Client: The target is a bacterial polyhydroxyalkanoic acid system protein, or possibly one domain of it: MEKIIERKLEAGSSIKLQEKLDSRMNELKKKFGGEEMSYYWGQEKKKLMIKSRYFTGEIHLTPKSLQMWIDIPFLFRPFKGKVVTELTNEINSIVNNGENYENTQQAV

The starting binder is a nanobody: QVQLVESGGGLVQAGGSLRLSCAASGRGVSDAVMGWFRQAPGKEREFVAAIAMGSGTTYYADSVKGRFTISRDNAKNTVYLQMNSLKPEDTAVYYCAAFVFISTPSFFRIYEYWGQGTQVTVSS

Co-folded model of the target and the binder:
Amino acid sequence: MEKIIERKLEAGSSIKLQEKLDSRMNELKKKFGGEEMSYYWGQEKKKLMIKSRYFTGEIHLTPKSLQMWIDIPFLFRPFKGKVVTELTNEINSIVNNGENYENTQQAV
Amino acid sequence: QVQLVESGGGLVQAGGSLRLSCAASGRGVSDAVMGWFRQAPGKEREFVAAIAMGSGTTYYADSVKGRFTISRDNAKNTVYLQMNSLKPEDTAVYYCAAFVFISTPSFFRIYEYWGQGTQVTVSS
Repeated sequence: MEKIIERKLEAGSSIKLQEKLDSRMNELKKKFGGEEMSYYWGQEKKKLMIKSRYFTGEIHLTPKSLQMWIDIPFLFRPFKGKVVTELTNEINSIVNNGENYENTQQAV
Repeated sequence: QVQLVESGGGLVQAGGSLRLSCAASGRGVSDAVMGWFRQAPGKEREFVAAIAMGSGTTYYADSVKGRFTISRDNAKNTVYLQMNSLKPEDTAVYYCAAFVFISTPSFFRIYEYWGQGTQVTVSS
């Protein structure tokens, strides 16, 4: 597996990201081929395991960081750049919305 | 939709050469990965070689490196497999495949298209 994303997190935001990831996984399934994608959480929801037709992935959460690791099947490696770009856009949207939601609630 | 037609299979003696062709029709394949798989009787289909039609980057199975060469002609939407130093172990049905990536902001798919196969038989 290869690390494709690393984001620093604000203290306390990782639990909200677990919930955001859970809620966004149905949209991710629709985008990446529907029923051919599955996911599950590891112990204490520190790792989200993702299996799809186009990649196998893991999202690793610590109190300070989110990382994404992937393995792309040999045949689909010419599309790696496109897959990574789309996954990066999805993860950044989830992390940015989490921070924006948290900041908005604090300002109120 | 992409249709694939293989040609160039046949019977050849060990040490000989064959050239397979695969012509694509329908949608354009300029961004596709095209290549060859083979299946011997009683075995699983295995990867042989592929080429990214856009960049020209090639990929080979270890068992064929140095003996087989994949190439393309984008004007004809065609890929070629030059098979040299053929061995009886290369005997199989050879399938052409095309993998077309379609992406929009909300949609990702890799569509697979397969030819009907062409027989390659290498006699000792």

Where do they meet?

Consultant: On a largely helical site. The target offers a hydrophobic patch of Phe74, Leu75, Phe76, Pro78 and Phe79, with Lys31, Phe32, Lys82, Val83 and Glu86 also on helices, and Arg53, Tyr54 and Phe55 on a loop. The binder uses mainly CDR3, helped by CDR1, CDR2 and the framework. Numbering runs sequentially along each chain, without an antibody scheme.

All structures and outcomes here are computed, and none is measured. Each variant is compared with the parent, the best design up to that point.

Client: Take isoleucine in place of both Val33 in CDR1 and Phe99 in CDR3. The valine touches target Pro78 and Phe79, the phenylalanine target Leu75. Tell me whether binding comes out better or worse.

Consultant: Worse, as predicted. Ile33 keeps the same partners, but Ile99 moves to target Phe76 and Phe79. The pose shifts, and backbone hydrogen bonds to target Lys31 disappear. Either edit could be responsible.

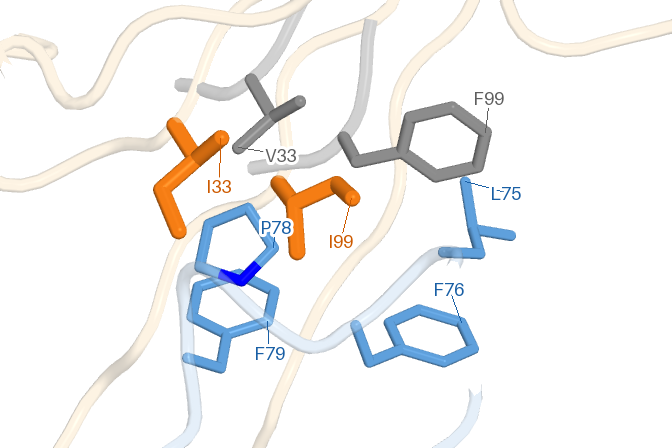
Isoleucine in place of Val33 and Phe99, near target Leu75, Phe76, Pro78 and Phe79, with old side chains gray, new ones orange and target residues blue. Only one of the repeated predictions is pictured each time, with dashes for its possible hydrogen bonds; some don't hold up in repeat predictions, and the text doesn't count them.

Client: In CDR3, consider arginine in place of Thr104, which grazes target Lys31, and valine in place of Glu112, which forms a salt bridge with target Arg53. Summarise the consequence.

Consultant: Reduced predicted binding. Arg104 still only grazes Lys31, and Val112 just reaches target Phe76. Losing the charge pair is a plausible cause, though the edits are not separated.

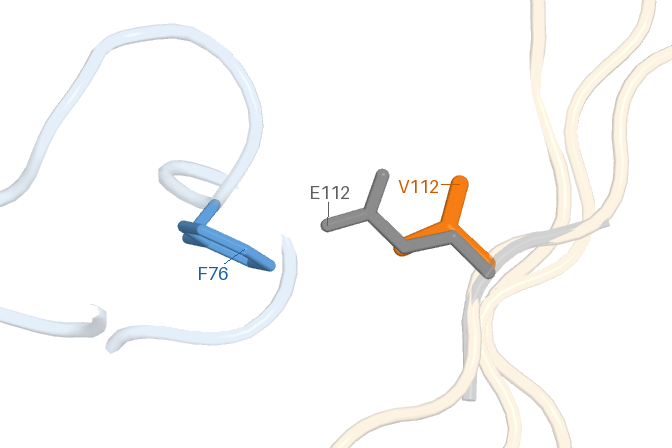
Valine in place of Glu112 near target Phe76, with the old binder laid onto the new pose.

Client: Now asparagine in place of Gly28, a CDR1 residue with no steady contact, and tyrosine in place of Phe107, which brushes target Lys31 from CDR3. Does this variant bind less well?

Consultant: No, about as well in the model. Asn28 finds no lasting partner, and Tyr107 is as peripheral as the old ring.

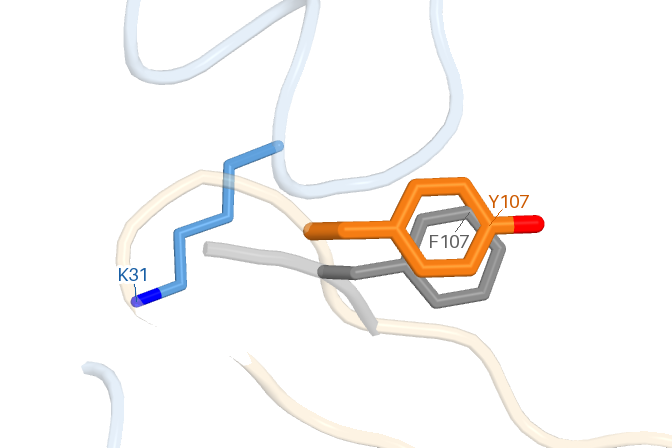
Tyrosine in place of Phe107, beside target Lys31.

Client: Does tyrosine in place of Phe107 alone, at that faint contact with target Lys31, help or hurt?

Consultant: Neither, by prediction. The contact stays faint, so the added hydroxyl seems to have nothing to do.

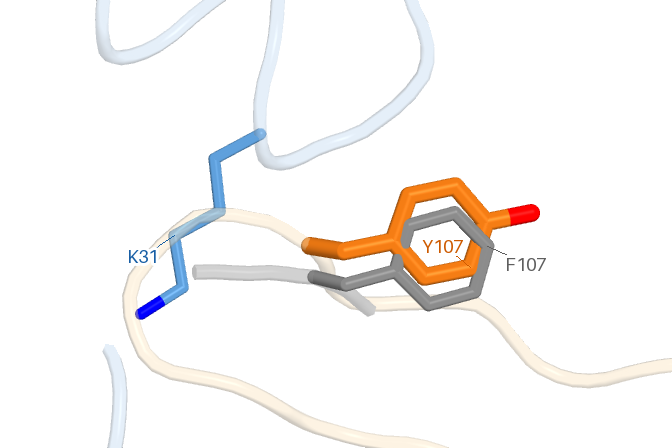
The single edit of tyrosine in place of Phe107, with target Lys31.

Client: Its neighbour Ser106 also skims target Lys31. Might tyrosine in its place be expected to bind more poorly?

Consultant: No; binding should be similar. Tyr106 skims the lysine too, suggesting that a ring fits here without adding useful packing. The starting design remains the parent.

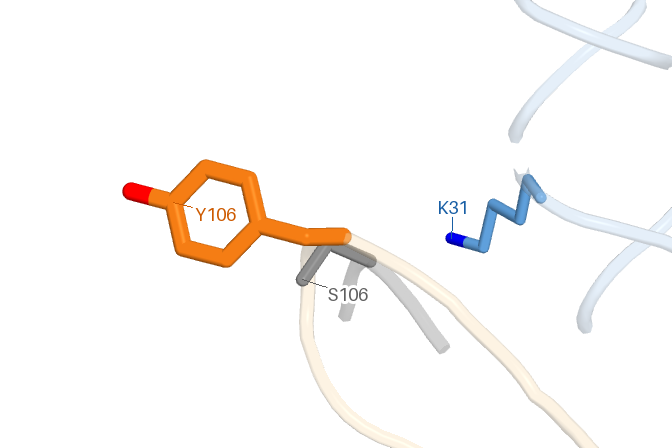
Tyrosine in place of Ser106, near target Lys31.

Client: Try aspartate in place of Phe108 and tryptophan in place of Glu112. Phe108, in CDR3, lies against target Lys31, Phe32 and Glu86, with a backbone hydrogen bond to Lys31; Glu112 pairs with target Arg53. Better or worse?

Consultant: Far worse in the prediction, with no reliable pose from which to read contacts. Putting an acid near target Glu86 while removing both a ring and a salt bridge is probably too disruptive.

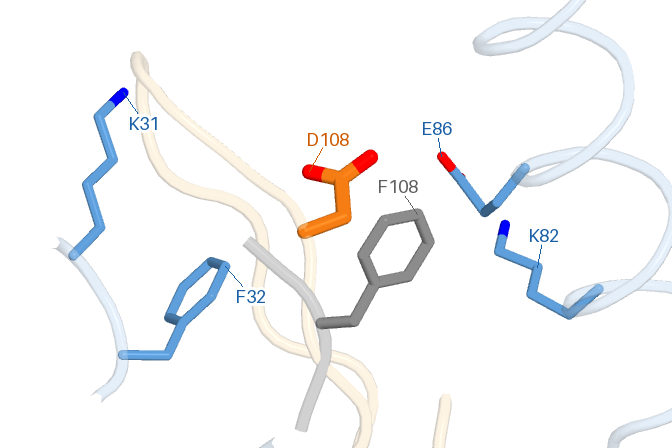
Aspartate in place of Phe108, with target Lys31, Phe32, Lys82 and Glu86.

Client: What follows from isoleucine in place of Val33, against target Pro78 and Phe79, plus alanine in place of Ile110? That CDR3 residue contacts target Tyr54, Phe76 and Phe79, and its backbone bonds to Tyr54.

Consultant: Weaker predicted binding. Ile33 keeps its partners and Ala110 keeps the hydrogen bond, but it no longer reaches target Phe76. Alanine may underfill this aromatic cluster, although Ile33 could share the blame.

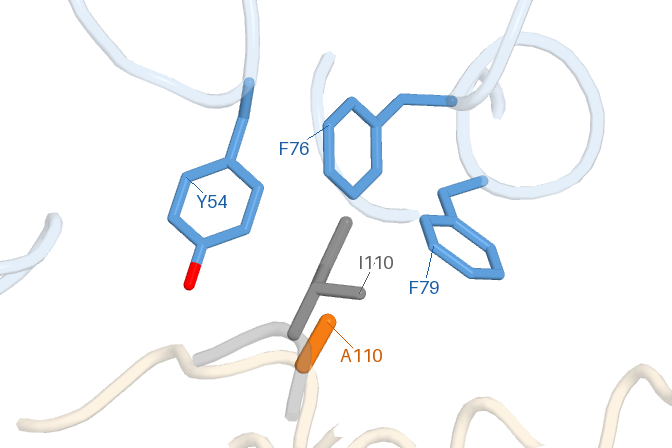
Alanine in place of Ile110, among target Tyr54, Phe76 and Phe79.

Client: With glycine in place of Phe107, which only brushes target Lys31, does the binder bind less well?

Consultant: No, it is predicted to bind better, and this becomes the parent. Gly107 lightly touches target Lys31 and Glu86. Binder Ala52 gains target Pro78 and binder Phe99 gains Phe76, though some contacts with Lys31 go. Glycine permits backbone angles that other residues resist, which may let the loop settle.

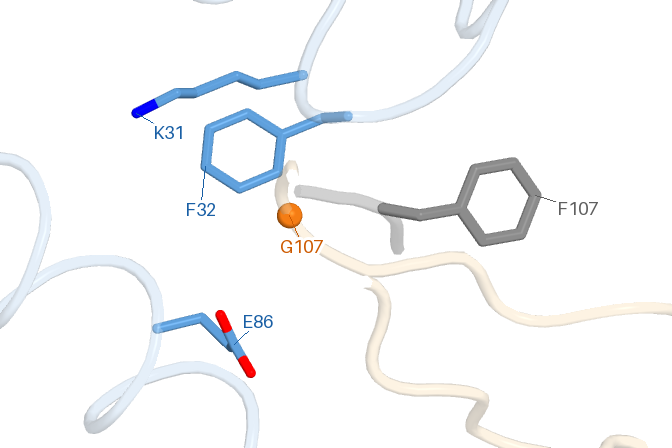
Glycine in place of Phe107, near target Lys31, Phe32 and Glu86.

Client: Does leucine in place of Gly107, now at the fringe of target Lys31 and Glu86, help or hurt?

Consultant: It hurts, the model says. Leu107 just grazes Lys31, and binder Ala52 loses target Pro78. Restoring a side chain seems to undo glycine's benefit.

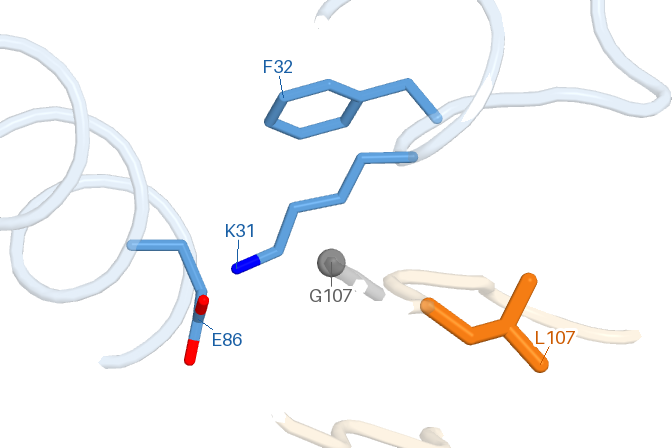
Leucine in place of Gly107, near target Lys31, Phe32 and Glu86.

Client: Take lysine in place of Phe108, now against target Phe32, Tyr54, Val83 and Glu86, and methionine in place of Ile110, among target Tyr54, Phe76 and Phe79. Might binding be poorer?

Consultant: Yes, far poorer binding is expected, and no dependable pose emerges. A charge in mostly hydrophobic surroundings is the likelier culprit, but methionine's part is unknown.

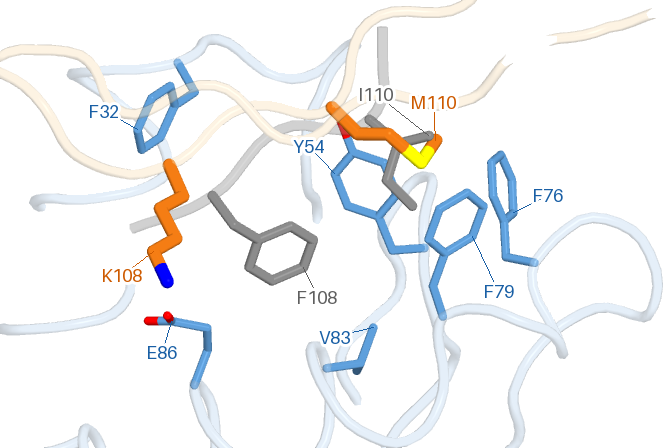
Lysine in place of Phe108 and methionine in place of Ile110, with target Phe32, Tyr54, Phe76, Phe79, Val83 and Glu86.

Client: Next, asparagine in place of Tyr59, which rests on target Pro78 from CDR2, and glycine in place of Pro105, a CDR3 residue now without steady contact. Tell me how that compares.

Consultant: Better, by prediction, so both edits carry forward. Asn59 meets target Phe74, Gly105 stays out of contact, and binder Phe108 gains target Phe55. A freer loop may seat that ring more deeply, but neither edit can be credited alone.

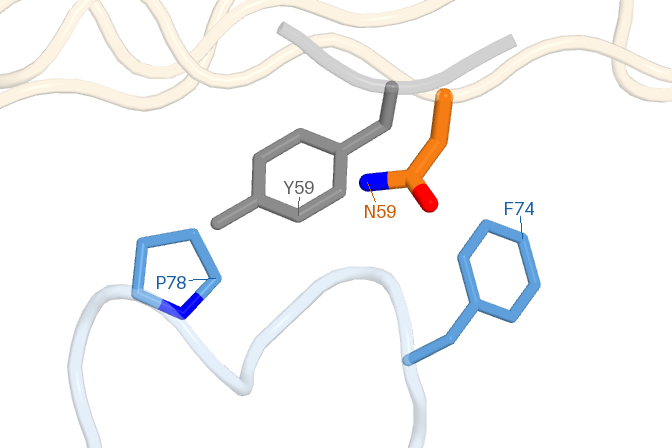
Asparagine in place of Tyr59, with target Phe74 and Pro78.

Client: Summarise the effect of phenylalanine in place of Ala50, which scarcely reaches target Leu75 from CDR2, with glycine in place of Ser106, now against target Lys31.

Consultant: Enhanced predicted binding, making this the parent. Phe50 spans target Phe74, Leu75 and Pro78, apparently filling space that alanine leaves empty. Gly106 lies lightly along target Lys31, Phe32, Glu86 and Glu90, and binder Arg109 gains target Tyr54. Both edits may contribute.

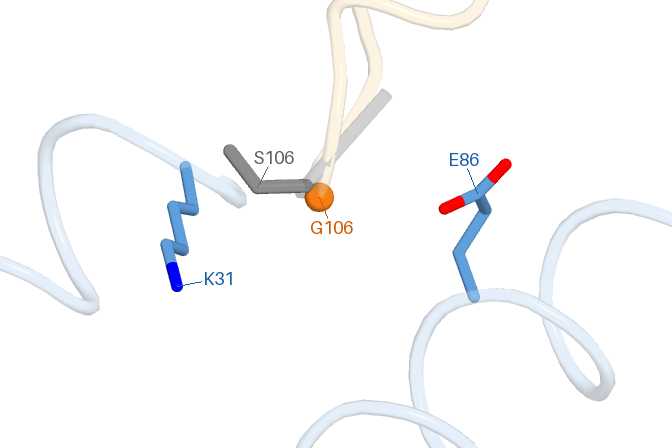
Glycine in place of Ser106, near target Lys31 and Glu86.

Client: Does leucine in place of Phe50, which covers target Phe74, Leu75 and Pro78, bind less well?

Consultant: Yes, less well in the model. Leu50 retains only Leu75, and binder Ala52 loses Pro78. This single edit suggests that hydrophobicity is not enough, and that the ring's breadth matters.

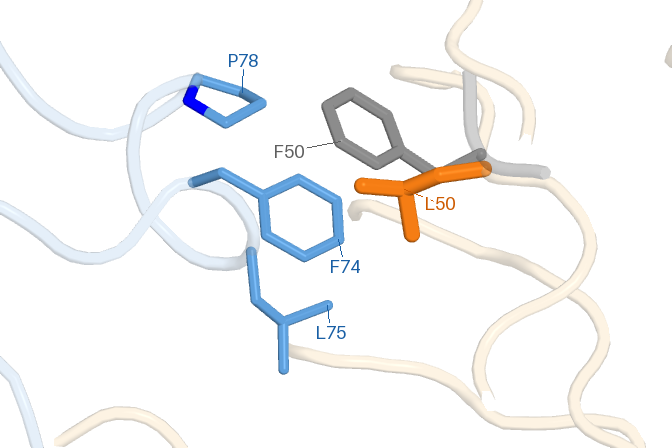
Leucine in place of Phe50, facing target Phe74, Leu75 and Pro78.

Client: Consider asparagine in place of Gly107, which skims target Lys31, Phe32 and Glu86, and threonine in place of Glu112, the partner of target Arg53. Help or hurt?

Consultant: It is predicted to hurt badly. Asn107 presses on Lys31, Thr112 hardly reaches Arg53, and binder Phe101 and Phe108 lose target Val83 and Phe55 respectively. A less adaptable loop and a missing salt bridge probably add up.

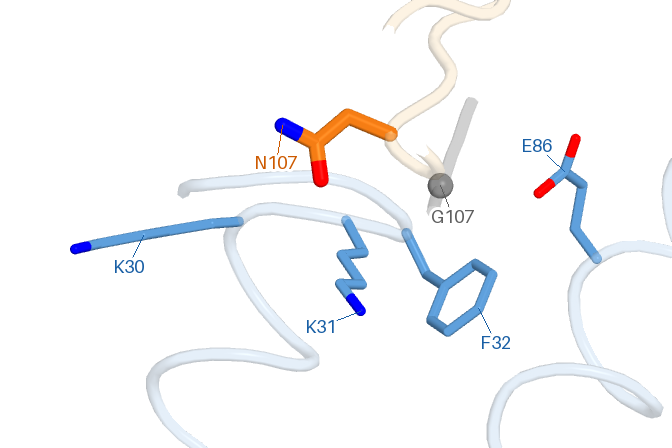
Asparagine in place of Gly107, near target Lys30, Lys31, Phe32 and Glu86.

Client: Now tyrosine in place of Phe101, which touches target Phe79, Lys82 and Val83 from CDR3, and glutamine in place of Phe108, set among target Phe32, Tyr54, Phe55, Val83 and Glu86. Should binding be poorer?

Consultant: Yes, much poorer binding is expected. Tyr101 loses Val83, while Gln108 keeps only Glu86 and gives up the backbone bond to target Lys31. Hydrogen bonds from binder Ser103 and Arg109 vanish too. A polar side chain seems ill suited to the pocket around position 108, though Tyr101 may also cost something.

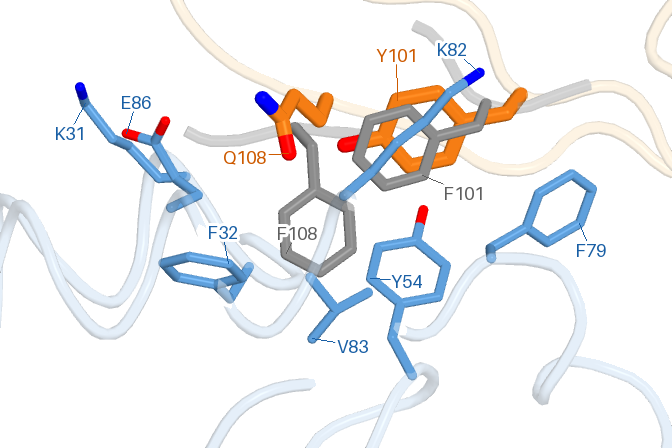
Tyrosine in place of Phe101 and glutamine in place of Phe108, with target Lys31, Phe32, Tyr54, Phe79, Lys82, Val83 and Glu86.

Client: Is tyrosine in place of Phe99, which lies on target Leu75 and Phe76, better or worse?

Consultant: Neither; predicted binding looks about equal, and the parent stays. Tyr99 keeps both partners and adds target Phe79, so either ring appears to serve.

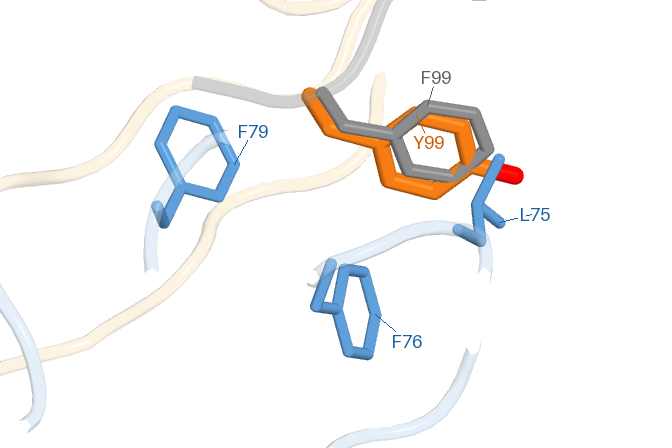
Tyrosine in place of Phe99, with target Leu75, Phe76 and Phe79.

Client: What is the consequence of threonine in place of Phe50, over target Phe74, Leu75 and Pro78, and leucine in place of Phe108, in the pocket around target Phe32, Tyr54 and Phe55?

Consultant: Greatly reduced binding, as computed. Thr50 only grazes Leu75. Leu108 keeps most partners but misses Phe55, and binder Arg109 loses its bonds to the backbone of target Lys30 and Lys31. Shrinking both rings likely loosens both patches.

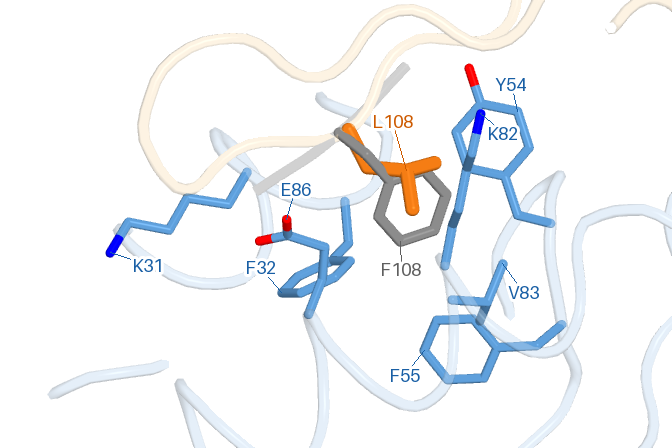
Leucine in place of Phe108, with target Lys31, Phe32, Tyr54, Phe55, Lys82, Val83 and Glu86.

Client: Does histidine in place of Gly107, with its light touch on target Lys31, Phe32 and Glu86, bind less well?

Consultant: Yes, according to the prediction. His107 leans on Lys31 while binder Phe108 loses target Phe55, as in the asparagine variant. A side chain here may keep the neighbouring ring from seating fully.

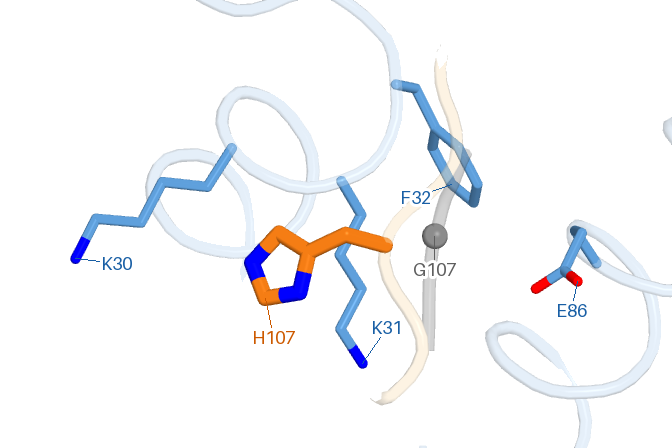
Histidine in place of Gly107, near target Lys30, Lys31, Phe32 and Glu86.

Client: Take alanine in place of Phe50, over target Phe74, Leu75 and Pro78, and leucine in place of Gly106, which skims target Lys31, Phe32, Glu86 and Glu90. Does that help or hurt?

Consultant: It hurts predicted binding, despite a new salt bridge from binder Asp31 to target Lys82. Ala50 scarcely reaches Leu75, Leu106 rests on Lys31, and binder Phe108 loses target Phe32 and its backbone bond to Lys31. The missing ring could explain the decline; leucine's share is unclear, since tyrosine is tolerated there in the starting design.

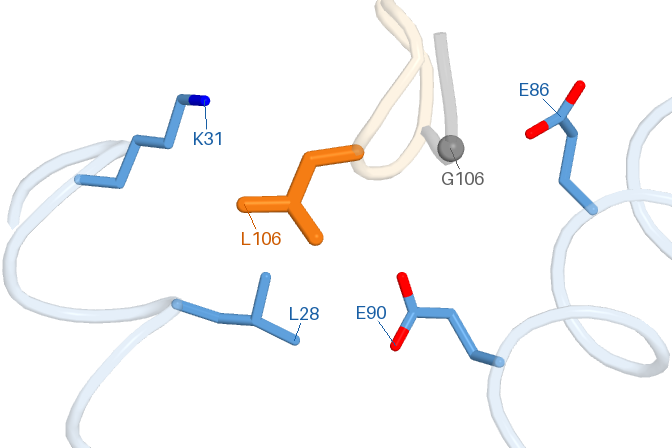
Leucine in place of Gly106, with target Leu28, Lys31, Glu86 and Glu90.

Client: Which design is best overall?

Consultant: The one carrying Phe50, Asn59, Gly105, Gly106 and Gly107. It is predicted to bind far better than the start, with a confidently modelled interface: QVQLVESGGGLVQAGGSLRLSCAASGRGVSDAVMGWFRQAPGKEREFVAFIAMGSGTTNYADSVKGRFTISRDNAKNTVYLQMNSLKPEDTAVYYCAAFVFISTGGGFRIYEYWGQGTQVTVSS

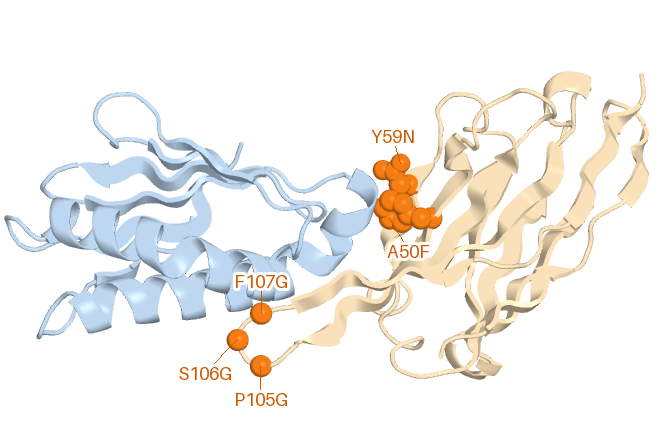
The final complex, with the target pale blue, the binder pale orange and side chains that differ from the start as orange spheres.

Client: So what does this target want from a binder?

Consultant: The predictions favor broad hydrophobic cover of the target's patch from Phe74 to Phe79. The binder supplies it through phenylalanine at 50, an aromatic ring at 99, Val33, Phe101 and Ile110, with framework Phe37 and Phe47, which are never varied. Binder Phe108 fills the pocket formed by target Phe32, Tyr54, Phe55 and Val83, and glycine at 107 seems to help it settle. Glycines at 105 and 106 and asparagine at 59 have support only in combination.

Around that core, binder Glu112 pairs with target Arg53, binder Ser103 bonds to target Glu86, and binder Arg109 bonds to the backbone of target Lys30 and Lys31.

The predictions argue against a smaller residue at 50 or any side chain at 107. Every variant that replaces Phe108, Ile110 or Glu112 also fares worse, though always alongside another edit. Charged or polar residues at 108 look especially risky.